# Shaping a minibinder against a universal stress protein

An arginine sits just past the end of a strand in the universal stress protein from Thermaceae, offering both a charged side chain and backbone hydrogen bonding at the edge of a largely hydrophobic site. This protein is the target, and the binder is a 63-residue miniprotein.

Target sequence: MYQRILIPTDSSEPSEKAVRQGCQLARRLGASVSILYVNEPIALTPLVGSETIPHYEEWVREAKAAGEKALERAAQIAREEGVEAQTQLVEGRPVQKILEAAKGHDLIVMGSHGRGGLDRLLLGSVTTGVLHRSPVPVLVVRAV

Starting binder sequence: MEEEAVVEKFEGIKVVEDEDGRLILALPNGDVALFNRKDYSIEEAIELFRIVRELYKEEKEKQ

The two are predicted to dock like this:
């Protein structure tokens, strides 16, 4: 039933916990794992208005490098759990890109960005947006 | 703060349906799953949580 699991990551501790638990689940189910990093470009045009941004190319390069590092770290977590995960770096808005990727999968596993922790579950805006619109089930893993 | 409009109890799992018709399943460790009820049955959702619960038990026993 759950055979293709999508695990978005942003290199945070909650997202890395979601990778570990999602891979443990995938191993038990015999499911494949796709780990997705969404590189969100900085929306500079309407706010800055500048055509010459001397650091723009550096920012793009550093952002992609950070995303590749996040995926490498997540893939290492998957290997620790005995799973060969596929990784993908895409450009765009996180909620939109995760929902697009969900169409090829049966389950999304995401981390919580809980705050205050002791008295209520608080989700990040990406997790909330995905939960609200996802075409497939979403398992939210709470960060401890 | 949760109403328990529909509760199916498998030890430690709560099932609540929200106003949008989505199922919310909560484990004792705070994990939550959300399902669109039109697309998935309660039984399918509970089966996923049974597997997650077993993994959680195994992890606790290693400690």
């Amino acid at each position: 039933m759950y055979q293709r699991i999508l695990i978005p990551t942003d290199s945070s501790e909650p997202s890395e916990k979601a990778v570990r638990q999602g891979c443990q689940l995938a191993r038990r189910l015999g499911a494949s794992v796709s780990i997705l990093y969404v590189n969100e470009p900085i929306a500079l045009t309407p706010l800055v208005g500048s055509e010459t941004i001397p650091h723009y190319e550096e920012w793009v390069r550093e952002a992609k490098a950070a995303g590749e590092k996040a995926l490498e770290r997540a893939a290492q977590i998957a290997r620790e759990e005995g799973v060969e995960a596929q990784t993908q770096l895409v450009e765009g808005r996180p909620v939109q890109k995760i929902l697009e990727a969900a169409k090829g999968h049966d389950l999304i596993v995401m981390g919580s960005h809980g705050r205050g922790g002791l008295d209520r579950l608080l989700l990040g805006s990406v997790t909330t947006g995905v939960l609200h619109r996802s075409p497939v089930p979403v398992l939210v893993v709470r960060a401890v | 703060m949760e109403e328990e409009a529909v509760v199916e109890k498998f030890e430690g799992i709560k099932v609540v349906e929200d106003e949008d018709g989505r199922l919310i399943l909560a484990l004792p460790n705070g994990d939550v799953a959300l399902f669109n009820r039109k697309d998935y049955s309660i039984e399918e959702a509970i089966e996923l949580f049974r597997i997650v619960r077993e993994l959680y038990k195994e992890e606790k026993e290693k400690q």

All structures and binding outcomes described here are computed, and none comes from a laboratory measurement.

In the starting model, the binder's fourth strand pairs with the target's strand, with backbone hydrogen bonds from Val32 to target Val140 and from Leu34 to target Val138. Binder Asp31 reaches the backbone of the arginine, target Arg142. Alongside, the binder's first helix lies against target Leu25, Arg28 and their neighbors. Each round makes its replacements in the binder, working from the best design so far.

## The helix and the loop before it

Round 1 makes the helix replacement Phe49Met, which is predicted to stabilize the complex greatly. Both side chains rest on target Leu139. Elsewhere, binder Asn29 gains a backbone hydrogen bond to target Arg142, while Ile51 loses touch with target Leu29. Flexible methionine may fit beside the paired strands more easily than a rigid ring does. Met49 is carried forward.

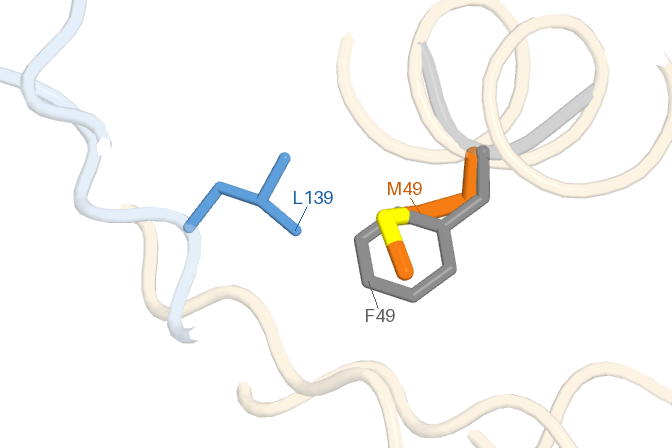
Phe49Met is shown beside target Leu139, with the old side chain in gray, the new one in orange and the target in blue. Here and below, any dashes link polar atoms that lie close in one sampled model; the discussion ignores those that don't recur across predictions.

With Tyr40Ser in round 2, the modelled interaction gets weaker. This loop tyrosine lies against target Tyr2 and Pro137, whereas serine only grazes the proline. Binder Phe35 and Glu44 also lose their contacts with target Tyr2, suggesting that the large ring helps organize this corner. Tyr40 stays.

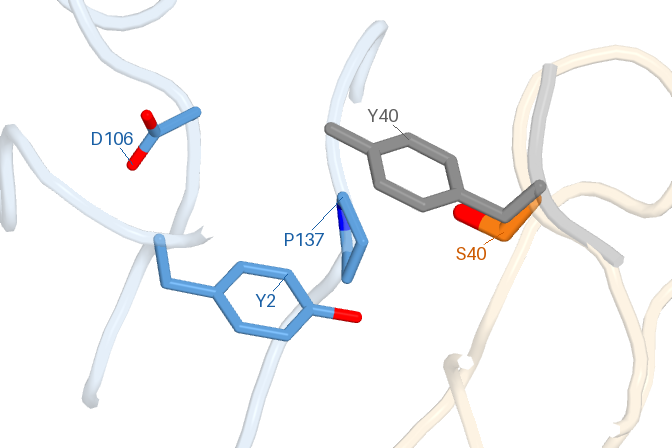
Tyr40Ser is shown with target Tyr2, Asp106 and Pro137.

Round 3 tries Tyr56Lys in the helix, and the variant is predicted to bind more weakly. Tyrosine makes only glancing contact with target Arg142. Lysine forms a hydrogen bond to target Gln21, and binder Val52 gains contact with target Leu139. These gains do not explain the result, though an exposed hydrogen bond often adds little because it replaces one to water. Tyr56 is retained.

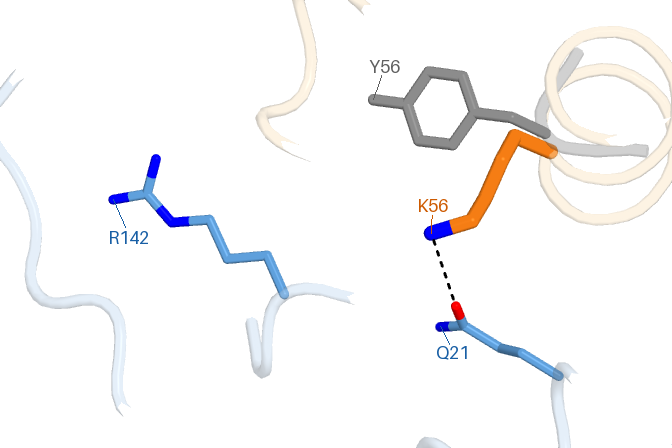
Tyr56Lys is shown with target Gln21 and Arg142.

## The paired strand and its surroundings

Phe35Leu, in round 4, is predicted to destabilize the complex severely. From the binder's fourth strand, phenylalanine touches target Tyr2 and Pro137. Leucine instead meets target Leu131 and forms a backbone hydrogen bond with target Val138. Binder Arg37 now reaches target Pro135, but Ala33 and Met49 both leave target Leu139, and Glu44 loses its bond to target Tyr2. The pattern suggests that the strand slips along its partner without the ring to locate it. Phe35 remains.

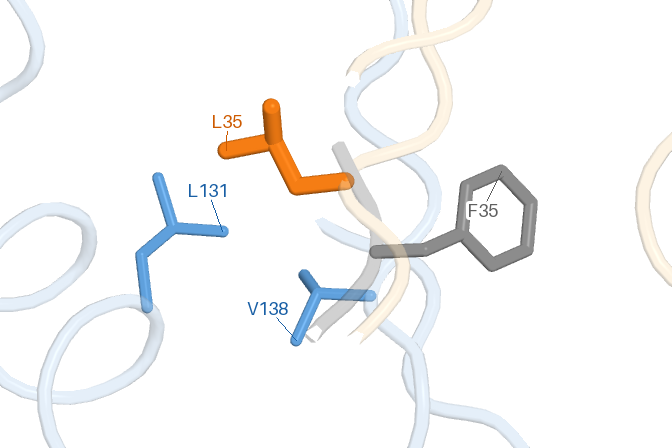
Phe35Leu is shown with target Leu131 and Val138, with the old binder superimposed on the new pose.

Round 5 returns to the helix with Tyr56Phe, and the modelled interaction becomes much weaker. Phenylalanine settles against target Gln21 and Val141, where tyrosine merely brushed target Arg142. The added packing does not account for the loss. Since lysine also fares poorly, the position may need a ring and a polar tip together, and tyrosine is kept.

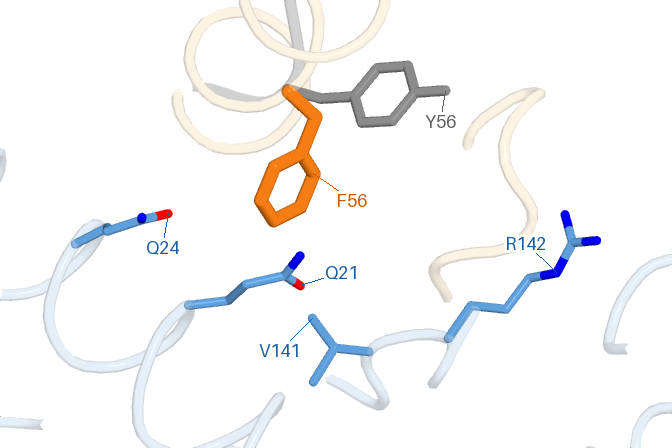
Tyr56Phe is shown with target Gln21, Gln24, Val141 and Arg142.

In round 6, the helix replacement Glu44Leu weakens predicted binding. The backbone hydrogen bond to target Tyr2 survives, binder Asn36 gains a hydrogen bond to the backbone of target Ser134, and Val52 meets target Leu139. The contacts offer no clear cause, and the replacement is dropped.

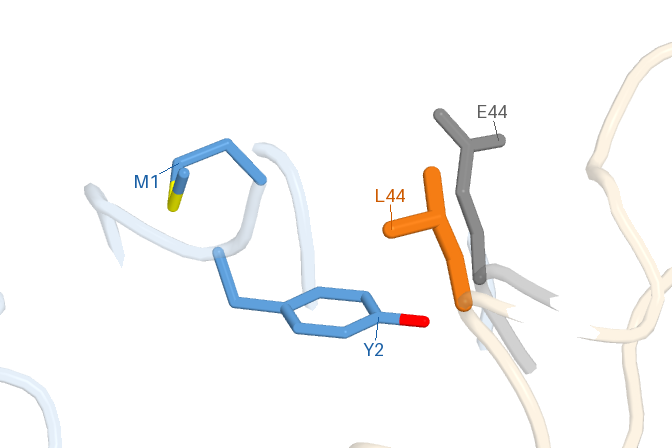
Glu44Leu is shown with target Met1 and Tyr2.

Round 7 makes the strand replacement Leu34Ile, and the design is predicted to bind more tightly. Like leucine, isoleucine leans on target Leu131 and shares a backbone hydrogen bond with target Val138. With the contacts unchanged, a plausible explanation lies in shape: side chains branched at the beta carbon favor an extended backbone and may steady the pairing. Ile34 joins Met49 in the best design so far.

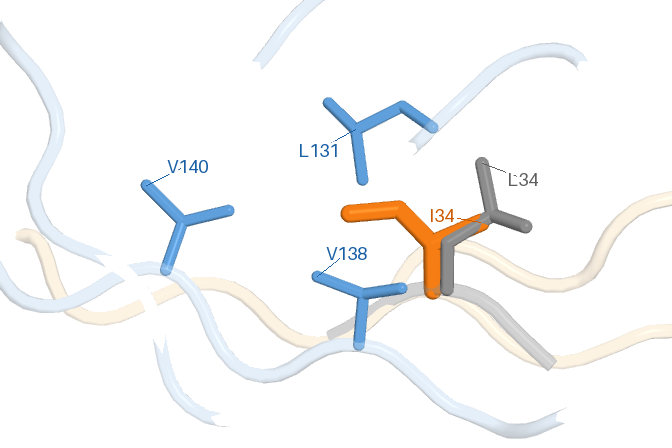
Leu34Ile is shown with target Leu131, Val138 and Val140.

Lys38Arg, in round 8, leaves predicted binding essentially unchanged. Neither side chain makes lasting contact with the target from this loop, and the positive charge is conserved. The design keeps Lys38.

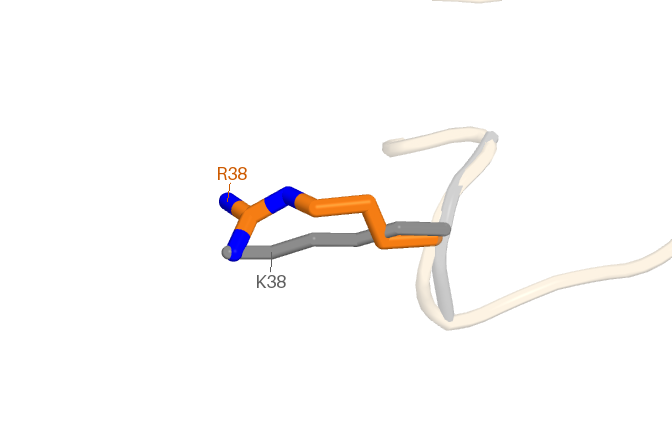
Lys38Arg is shown with no target residue near enough to draw.

## The polar edge

Round 9 introduces Asp31Tyr on the fourth strand and is predicted to destabilize the complex. Aspartate hydrogen bonds to target Gln21 and to the backbone of target Arg142. Tyrosine keeps a bond to the glutamine and lies against target Gln21, Val141 and Arg142, but gives up the backbone bond. Binder Tyr56 gains contacts with target Gln21, and Glu59 forms a salt bridge with target Lys17, while binder Asn29, Met49 and Ile51 each lose packing. A small carboxylate probably suits the arginine's backbone better than a bulky ring, and Asp31 stays.

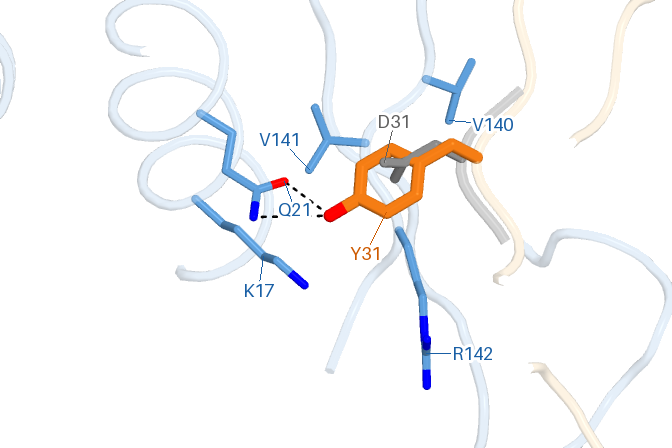
Asp31Tyr is shown with target Lys17, Gln21, Val140, Val141 and Arg142.

Round 10 pairs Glu44Lys with Tyr56Arg, and the modelled interaction weakens. Glu44 touches target Met1 and makes a backbone hydrogen bond to target Tyr2, whereas lysine scarcely reaches that tyrosine. Arg56 trades a faint contact with target Arg142 for packing and a hydrogen bond at target Gln21, and binder Asn29 comes away from target Arg142. Neither replacement can be blamed alone, although the result echoes that of Tyr56Lys. Both are discarded.

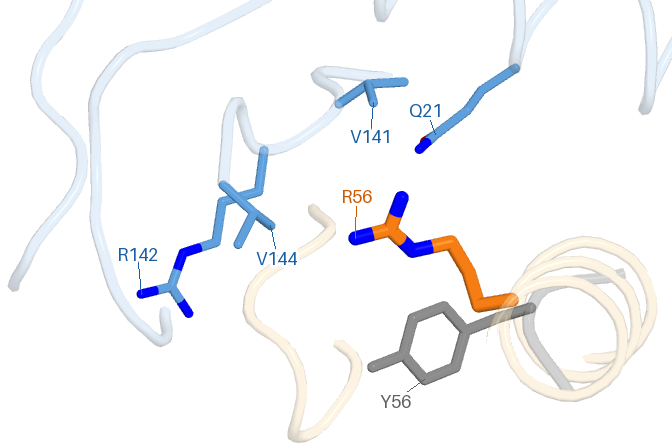
Tyr56Arg is shown with target Gln21, Val141, Arg142 and Val144.

## The hydrophobic face of the helix

Val32Ala and Leu48Phe come together in round 11 and are predicted to stabilize the complex. Ala32 preserves the backbone hydrogen bond with target Val140. Phe48 keeps leucine's contacts with target Tyr2, Leu25 and Leu107 and extends to target Leu139. Binder Ile51 regains target Leu29, and Glu59 meets target Gln24, though it also approaches the like charge of target Glu81. Binder Phe35 and Glu44 lose their contacts at the target's amino terminus.

The larger ring may fill the hydrophobic space between the target's helix and sheet more completely, but neither replacement is tested alone, so the credit belongs to the pair. Both enter the best design so far.

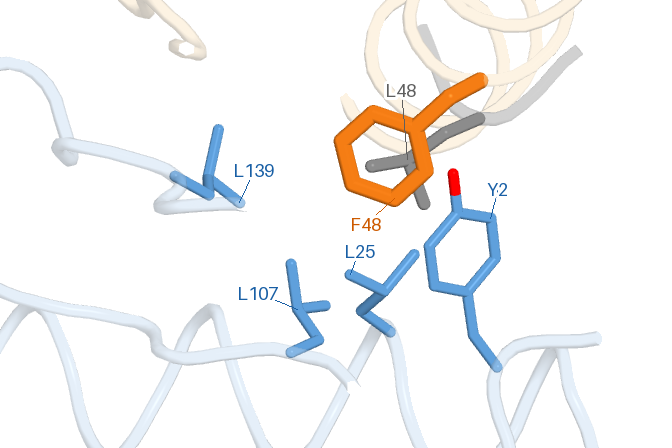
Leu48Phe is shown with target Tyr2, Leu25, Leu107 and Leu139.

After Leu55Tyr in round 12, the design is predicted to bind far more weakly. Leucine sits against target Gln24 and Leu25. Tyrosine keeps the glutamine but exchanges target Leu25 for target Arg28. Binder Val52 also loses target Leu139, and Glu59 moves away from target Gln24 and Glu81. The ring is probably too long for this spot between the helices, and Leu55 is retained.

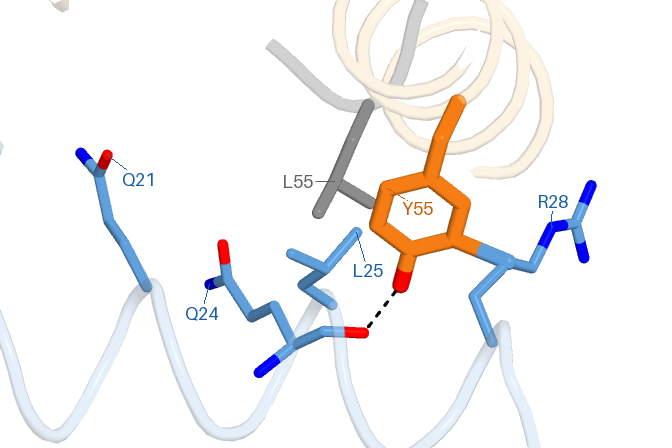
Leu55Tyr is shown with target Gln21, Gln24, Leu25 and Arg28.

## Around the rim of the interface

Round 13 repeats Asp31Tyr, now alongside Ala32 and Phe48, and the modelled interaction again gets weaker. Here aspartate has a salt bridge to target Arg142 as well as packing and the backbone bond. Tyrosine surrenders all of these, while keeping a hydrogen bond to target Gln21 and resting on that residue and target Val141. Binder Tyr56 and Glu59 gain hydrogen bonds to target Gln21, but Glu58 loses its salt bridge with target Arg28. The new contacts apparently cannot repay the lost ones, so Asp31 remains.

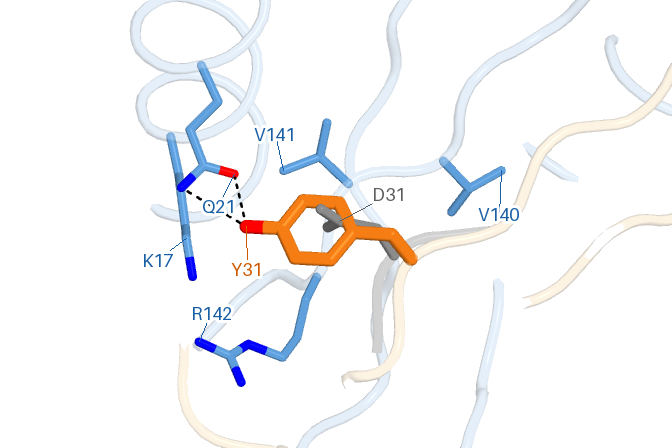
Asp31Tyr is shown among target Lys17, Gln21, Val140, Val141 and Arg142.

In round 14, Ala26Leu on the binder's third strand is predicted to destabilize the complex. Alanine has no persistent target contact, and leucine only skims target Leu118. Binder Tyr56 gains contact with target Gln21, but Val52 leaves target Leu139 and Glu54 loses its salt bridge with target Arg28. The added bulk may disturb the fit without finding a pocket of its own. Ala26 stays.

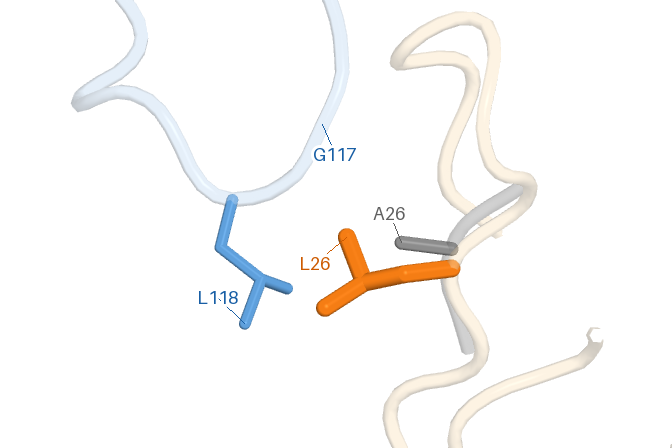
Ala26Leu is shown with target Gly117 and Leu118.

Round 15 tests Arg37Lys, and the modelled interaction holds about steady. Neither loop residue engages the target consistently. Binder Leu55 shifts from target Gln24 to target Arg28, Glu54 loses its salt bridge, and Lys62 moves away from the like charge of target Arg27. These changes may offset one another, and Arg37 is kept.

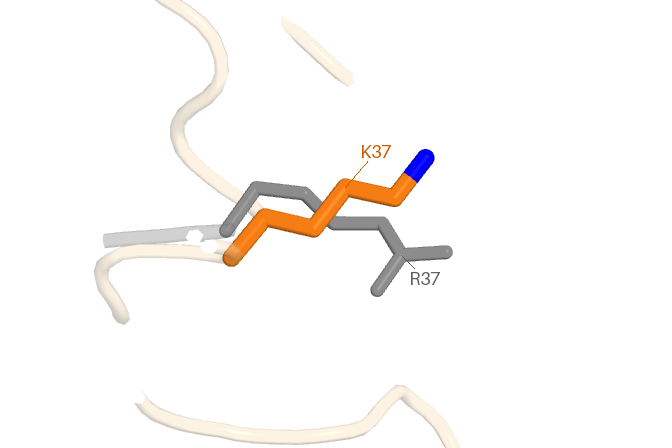
Arg37Lys is shown without target residues, as none lies close enough.

Combining Asp31Tyr and Leu55Tyr in round 16 makes predicted binding much weaker. Tyr31 contacts target Gln21 and Val141 but abandons target Arg142, while Tyr55 again exchanges target Leu25 for target Arg28. The salt bridge from binder Glu54 also disappears. Each replacement is unfavorable alone, neither appears to rescue the other, and both are set aside.

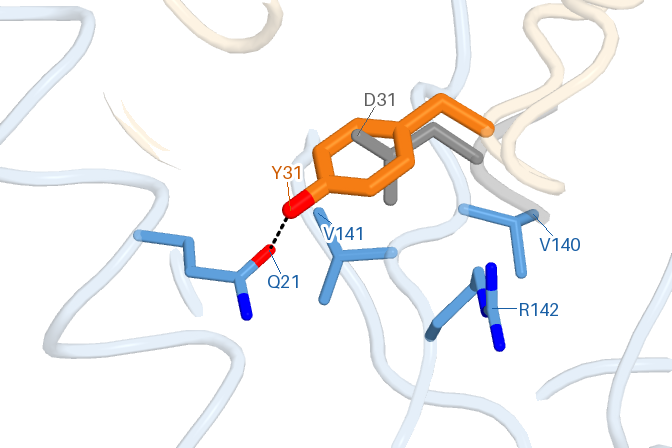
Asp31Tyr is shown with target Gln21, Val140, Val141 and Arg142.

Round 17 joins Asn29Lys to Asp31Tyr, a pair predicted to destabilize the complex greatly. The loop asparagine rests against target Arg142, which lysine hardly reaches, and Tyr31 once more loses the aspartate's hold on that arginine. Binder Tyr56 gains contacts with target Gln21, while Glu59 leaves target Gln24. The loss exceeds that from Asp31Tyr alone, perhaps because a positive charge arrives near the arginine just as a negative one is removed. Neither replacement is adopted.

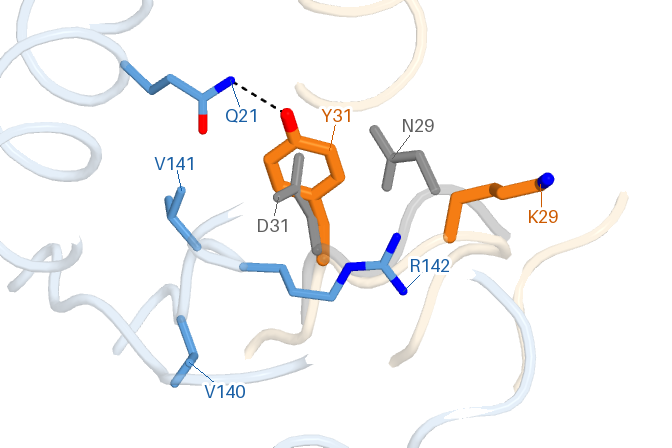
Asp31Tyr and Asn29Lys are shown with target Gln21, Val140, Val141 and Arg142.

## The whole interface

The best design overall comes from round 11. It carries Val32Ala, Leu34Ile, Leu48Phe and Phe49Met, and is predicted to bind far more tightly than the starting design, with a confidently modelled interface.

Final binder sequence: MEEEAVVEKFEGIKVVEDEDGRLILALPNGDAAIFNRKDYSIEEAIEFMRIVRELYKEEKEKQ

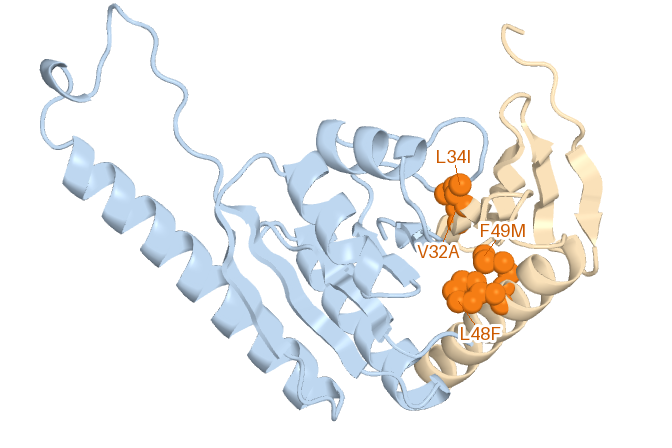
The final complex is shown with the target in pale blue, the binder in pale orange and the side chains that differ from the start as orange spheres.

The predictions favor a binder strand that pairs with target Val138 and Val140, with a beta-branched isoleucine at binder position 34 against target Leu131. Aromatic rings at binder positions 35 and 40 cover target Pro137, and the smaller residues tried there are disfavored. At the strand's other end, the models prefer the compact, polar Asn29 and Asp31 around target Arg142.

On the binder's helix, they favor Phe48, tested only with Ala32, in the hydrophobic patch around target Leu25 and Leu107. They also favor leucine at binder position 55 and methionine over phenylalanine at 49, although Met49 has no steady target contact in the final model. Binder Glu54 and Glu58 complement target Arg28.

The predictions argue against tyrosine at binder positions 31 or 55, leucine at 26 or 44, and lysine or phenylalanine in place of Tyr56. Several of these variants add contacts and still weaken the modelled interaction, so a new contact, particularly near target Gln21, is not by itself a reason to keep a replacement.